The target was a bacterial BON domain-containing protein.

Target sequence: MSETLASMEDHHEPQLYEIRLKGHLDARWANRFEGLTITLEENGDTLLTGPVVDQAALHGLLKKVRDLGLPLVSVSPVEPGPPTTPGTGQADASNVKS

Starting binder: SKYSDDWSQTLPAKGSTLKLVLDGVTNTFTLKDNKLTIKIKGKANRTYTLTKDNPKVKVPAGADTKIAELKGDTATITLRLN

Co-folded model of the target and the binder:
Amino acid sequence: MSETLASMEDHHEPQLYEIRLKGHLDARWANRFEGLTITLEENGDTLLTGPVVDQAALHGLLKKVRDLGLPLVSVSPVEPGPPTTPGTGQADASNVKS
Amino acid sequence: SKYSDDWSQTLPAKGSTLKLVLDGVTNTFTLKDNKLTIKIKGKANRTYTLTKDNPKVKVPAGADTKIAELKGDTATITLRLN
Repeated sequence: MSETLASMEDHHEPQLYEIRLKGHLDARWANRFEGLTITLEENGDTLLTGPVVDQAALHGLLKKVRDLGLPLVSVSPVEPGPPTTPGTGQADASNVKS
Repeated sequence: SKYSDDWSQTLPAKGSTLKLVLDGVTNTFTLKDNKLTIKIKGKANRTYTLTKDNPKVKVPAGADTKIAELKGDTATITLRLN
């Protein structure tokens, strides 16, 4: 019998954020947004997606985005779909999830 | 630093929406027809409407202070970051 905790690590779990801008960002700017994925959409928008560890990091991103000169459309957390339950003994965790 | 570390953005005259989700609170700023509508969704929901006659609001709260100001047909959204 052992109780293995899938406990949170020492670091705060970062929240994934999505930042939407009007206009396509030149690919040369990719190095300015370390840790973010840049997506250029067909509608002409740019989507920046990635982890934001705290509000100070989010504020820094907002300043970088402001410096680009592209209009900001939204800043939102990314909400993935429901997690998949693991396949062990989930009956006692009840049909826990969804 | 010696002064607050503010972020601001100007919304253009042709109507625009800015959506900011900060600290679990959704802030939506919609500029249309020379009115700025501010919808706050969080623990409690609030709506503010700025017009020429009431052009500025400071939304108190928490970790961030939000200042919105209607300036003619544009609007400025400022976040005072803590």

Every structure and binding outcome here came from prediction, and nothing was measured in the lab.

## Step 1: L18I

The edit L18I, in strand 2 of the binder, was predicted to be highly deleterious relative to the starting design. L18 had rested against target residues L72 and V73, whereas the isoleucine variant could not be placed on the target with confidence. The two side chains are equal in size, but isoleucine branches closer to the backbone, so shape probably mattered here as well as hydrophobicity. The start remained the running best.

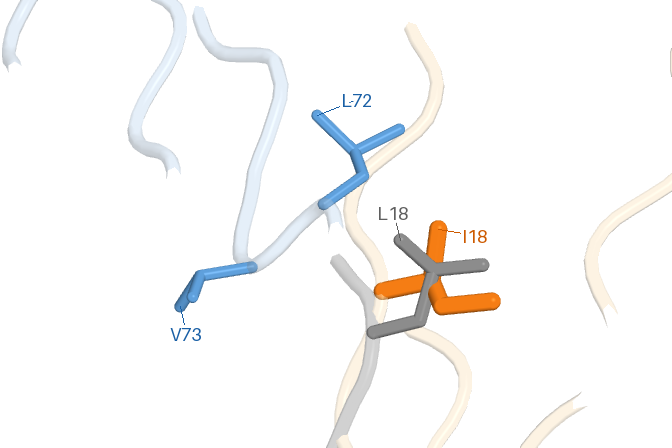
L18I overlaid on the earlier pose beside target L72 and V73, with the old side chain in gray, the new one in orange and target residues in blue. In every panel, a dashed line is a polar contact in that particular model; only those that persist from model to model count as bonds in the text.

## Step 2: W7A

Computed binding went down sharply with W7A, in strand 1, and the edit was dropped. The tryptophan had lain against target L62 and L72 while hydrogen bonding to the backbone of L62. With alanine, no reliable binding mode emerged. An indole offers both a broad nonpolar face and an NH donor, and a methyl group presumably replaced neither.

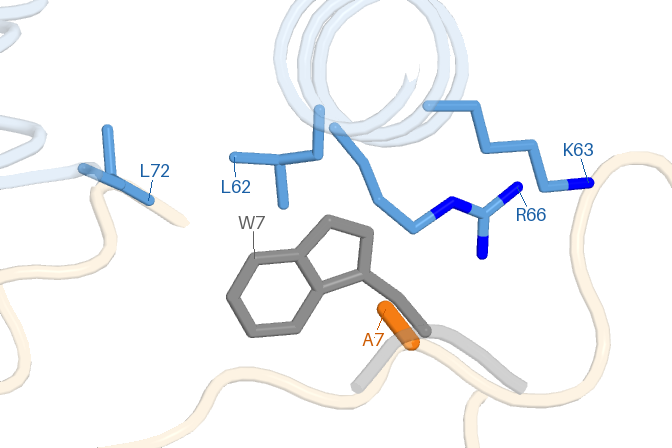
W7A superimposed on the earlier pose, with target L62, K63, R66 and L72.

## Step 3: L81P

L81P, in strand 8, was strongly disfavored by the calculation. The leucine had leaned on H59 in a target helix, and the variant had no dependable placement. Proline shortens the side chain's reach and removes a backbone NH, so either the lost contact or a distorted strand could have been responsible. L81 stayed.

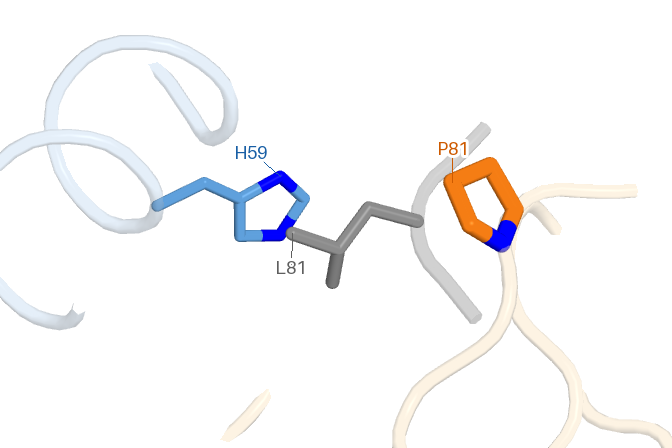
L81P placed on the earlier pose next to target H59.

## Step 4: T17S

In strand 2, T17S was predicted to be harmful. T17 had only grazed target V73, yet the serine variant's position on the target was uncertain. So faint a contact did not explain the result, although losing threonine's greater preference for strands may have contributed. The edit was not kept.

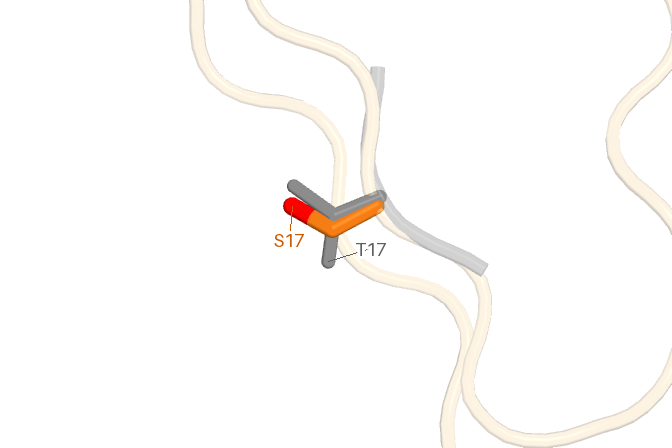
T17S laid over the earlier pose, with no target residue near enough to show.

## Step 5: L20G

L20G, also in strand 2, was predicted to be severely damaging. L20 had sat against target V75, and without it no convincing complex formed in the model. Glycine removed that nonpolar contact and probably loosened the backbone between binder K19 and V21, the residues that had paired with the target strand at V73 and V75. The running best was unchanged.

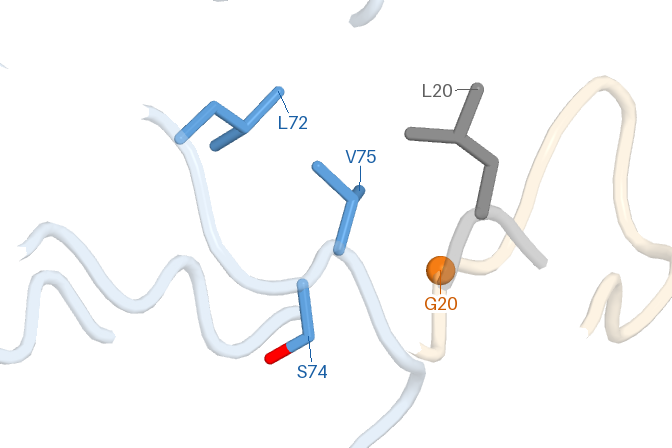
L20G on the earlier pose, alongside target L72, S74 and V75.

## Step 6: D23L

The calculation disfavored the loop edit D23L, which was discarded. The aspartate had made only marginal contact with target Q55, and the leucine variant lacked a trustworthy pose. Aspartate often suits turns and polar surroundings, so a greasy replacement may have fitted this loop poorly, though the contacts alone did not settle it.

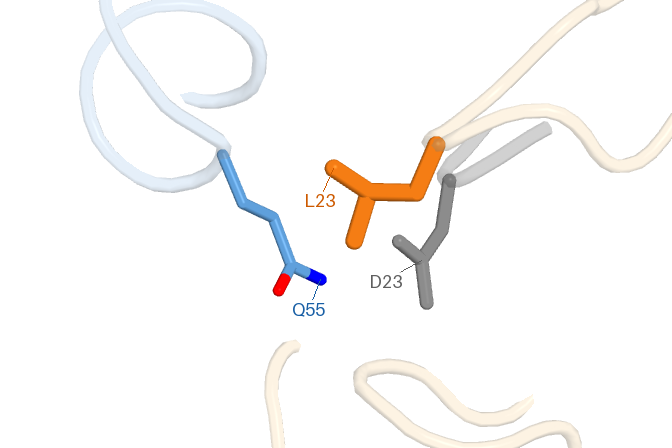
D23L shown with target Q55.

## Step 7: W7G

W7G was predicted to be very harmful, and the tryptophan was retained. Glycine left no side chain to cover target L62 and L72 or to donate a hydrogen bond to the L62 backbone, and the binder had no well-defined placement. Extra flexibility in strand 1 may have added to the cost, but the similar result with alanine pointed to the missing indole as the shared cause.

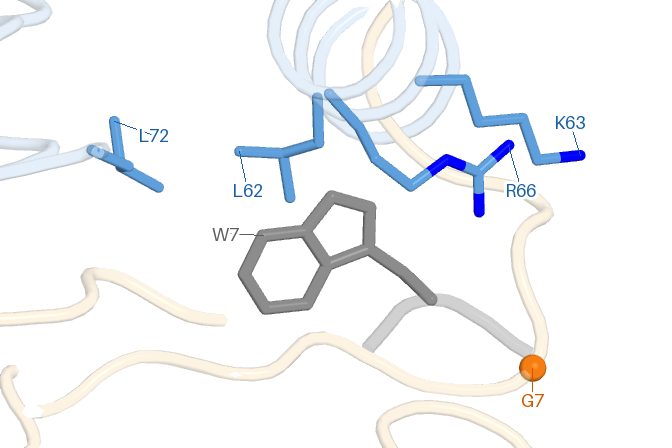
W7G mapped onto the earlier pose, with target L62, K63, R66 and L72.

## Step 8: L79Y

With L79Y in strand 8, computed binding went down steeply. L79 had made no persistent contact with the target, so no lost interaction accounted for the variant's uncertain pose. One possibility was that the larger, more polar tyrosine crowded nearby binder side chains and disturbed the binding face. The edit was left behind.

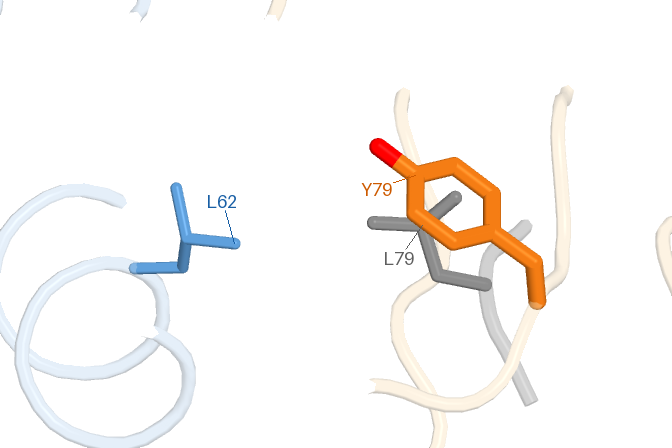
L79Y overlaid on the earlier pose near target L62.

## Step 9: W7I

The edit W7I was predicted to be deleterious and was not carried forward. Isoleucine is hydrophobic and comfortable in a strand, but it also failed to give a credible complex. It fell less far behind the running best than alanine or glycine had. That suggested nonpolar bulk was worth something near target L62 and L72, while the reach, flat shape or hydrogen bond of tryptophan supplied the rest.

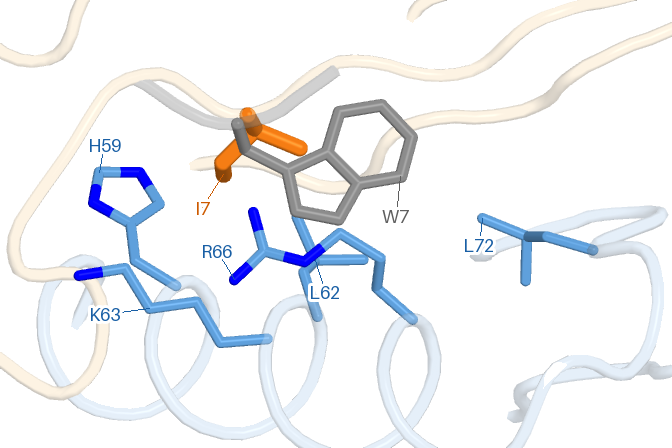
W7I set on the earlier pose among target H59, L62, K63, R66 and L72.

## Step 10: Q9M

Q9M, in strand 1, was disfavored by the calculation. Q9 had just brushed P71 and L72 in a target loop, and the methionine variant could not be positioned reliably. Methionine is similar in length but lacks the amide, so a polar tip may have been the better match for the loop's exposed backbone. Q9 was kept.

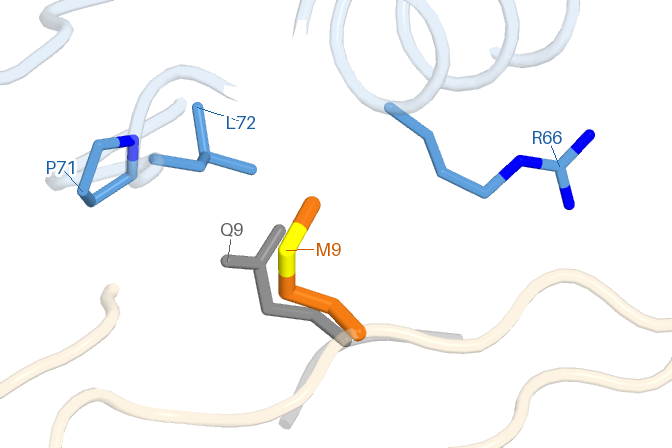
Q9M with target R66, P71 and L72.

## Step 11: L81S

Computed binding went far down with L81S, so the start was still the running best. The leucine's contact with target H59 gave way to a complex with no dependable geometry. Serine keeps the backbone NH that proline lacks, yet both fared badly, which made the loss of leucine's nonpolar bulk the simplest common explanation.

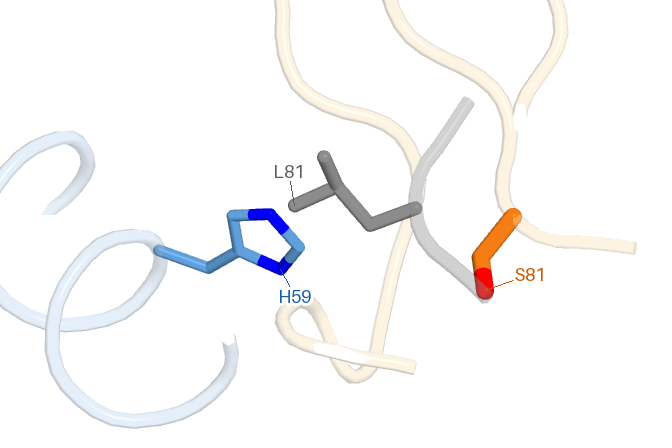
L81S superimposed on the earlier pose beside target H59.

## Step 12: S8V

The strand 1 edit S8V was predicted to be highly damaging and was rejected. S8 had made only glancing contact with target R66, and the valine variant found no clear binding mode. Valine normally suits strands, so neither strand preference nor the contacts explained a loss this large.

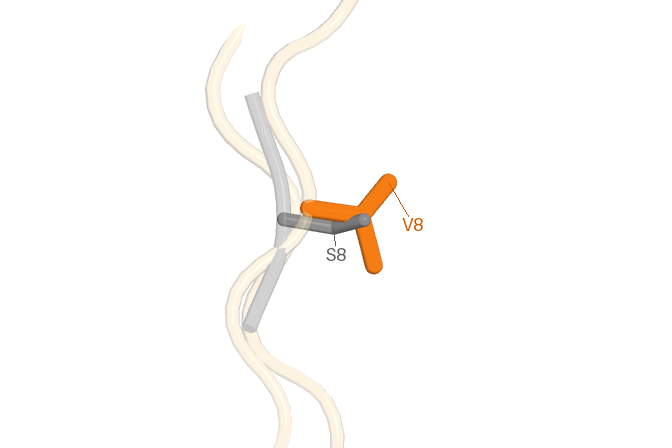
S8V on the earlier pose, with no target residue within drawing distance.

## Step 13: L11Y

The strand 1 edit L11Y was predicted to be beneficial and became part of the running best. L11 had had no lasting contact with the target. Y11 lay against target P71 and L72 and hydrogen bonded to the L72 backbone.

Other contacts appeared with it: binder Q9 formed a hydrogen bond to the backbone of target L70, binder L20 met target L72, and binder L81 met target L62. Tyrosine plausibly suited this loop because its ring could cover nonpolar side chains while its hydroxyl reached the main chain, although some of the gain may have come through the adjustments elsewhere.

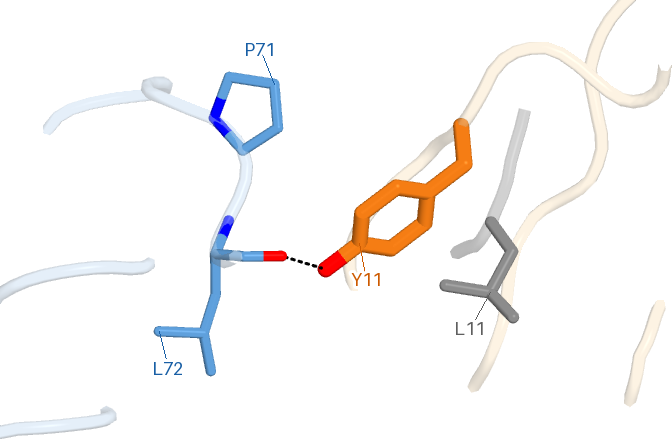
L11Y beside target P71 and L72.

## Step 14: Y11S

Made on the new running best, Y11S was strongly disfavored by the calculation. The tyrosine's contacts with target P71 and L72 disappeared, including the hydrogen bond. The binder adopted a different pose, in which S11 only skimmed target N31. Serine has a hydroxyl and leucine has nonpolar bulk, but neither matched tyrosine, suggesting that this position benefited from a long ring and a polar tip together. Y11 was retained.

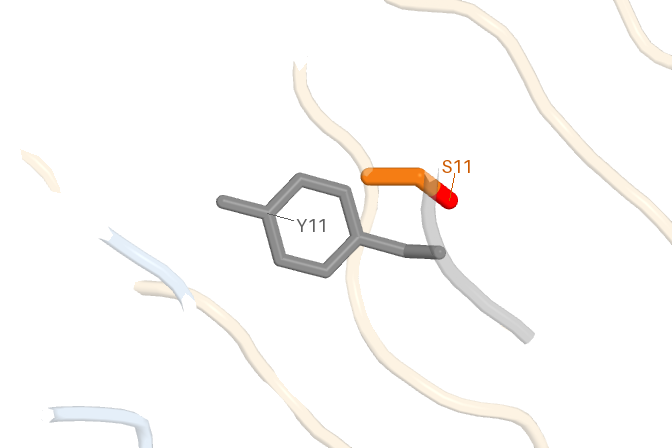
Y11S with the previous binder laid over the new pose and no target residue close enough to show.

## Step 15: D6N

D6N, in the loop before strand 1, was predicted to be very deleterious. D6 had hydrogen bonded to target R66 through its own backbone, and the asparagine variant had no secure placement. Asparagine could in principle make the same bond, so that contact did not explain the drop. The negative charge may have mattered near the positive K63 and R66 of the target. The running best still carried L11Y alone.

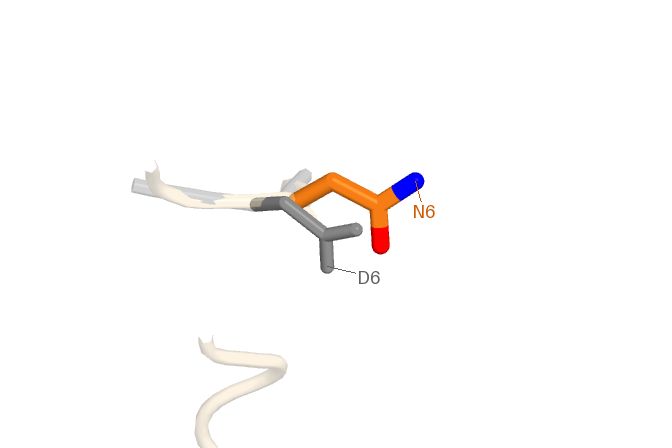
D6N overlaid on the earlier pose, with no target residue near enough to draw.

## Step 16: D64W

Computed binding went up with D64W, in strand 7, and the edit joined L11Y in the running best. The aspartate had not engaged the target consistently. W64 settled against Q55, L58 and H59 on the target helix and hydrogen bonded to Q55. The indole probably suited this mixed patch by reaching farther than aspartate and offering both nonpolar surface and a donor.

Elsewhere, binder L81 gained contact with target Q55 and A56, and binder L18 regained contact with target V73. In exchange, binder Y11 and L20 no longer nestled against target L72, and binder K19 lost its contact with target S74. The predicted gain was thus the net result of a modest rearrangement.

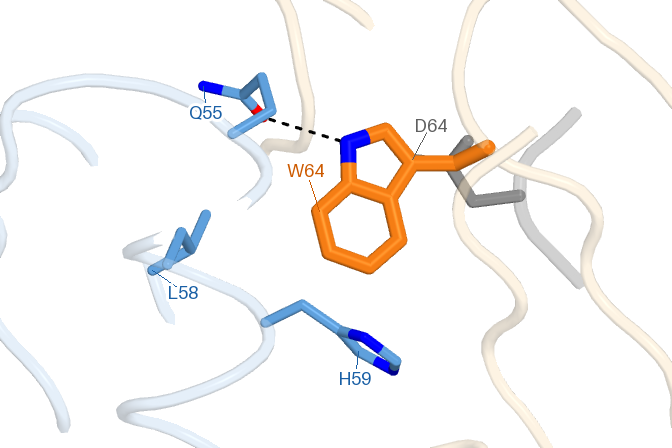
D64W with the previous binder laid over the new pose, showing target Q55, L58 and H59.

## The overall best and what the predictions favored

The best design was L11Y/D64W. It was predicted to bind far better than the start, and its interface was modelled with confidence.

Final binder: SKYSDDWSQTYPAKGSTLKLVLDGVTNTFTLKDNKLTIKIKGKANRTYTLTKDNPKVKVPAGAWTKIAELKGDTATITLRLN

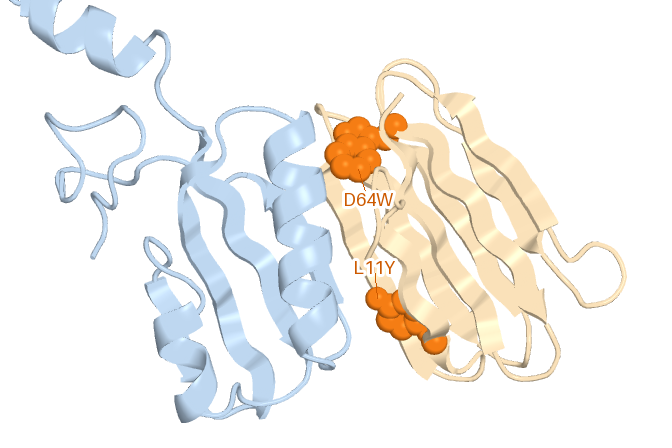
The whole final complex, with the target in pale blue, the binder in pale orange and the side chains changed by L11Y/D64W as orange spheres.

The predictions favored a binder that paired a strand with the target's own. Binder K19 and V21 made the backbone hydrogen bonds to target V73 and V75, and V21 also covered target S76 and P77. Alongside them, binder L18 lay against target L72 and V73, and binder L20 against target V75. Leucine was preferred to the alternative tried at each of those two positions.

Along the target helix, the calculation favored large hydrophobic side chains. In the final model, binder W7 rested against target L62, K63 and R66 as well as L72, binder W64 against target Q55, L58 and H59, and binder L81 against target Q55, A56 and H59. Acidic loop residues flanked this patch. Binder D5 formed a salt bridge with target R66, and the backbones of binder D6 and D23 bonded to target R66 and Q55, respectively.

At the target loop, the favored side chains were long with polar tips: binder Q9 and Y11 both ended up hydrogen bonded to the backbone of target L72. Both predicted gains came from placing an aromatic residue able to hydrogen bond at a position that had lacked stable target contact. Tyrosine at binder position 79 showed that this did not work everywhere.

The predictions argued against shrinking binder W7, Y11, L20 or L81, against neutralizing D6, and against the nonpolar replacements tried at S8, Q9 and D23. They also favored leaving T17 and L18 alone, since even conservative edits there lowered computed binding.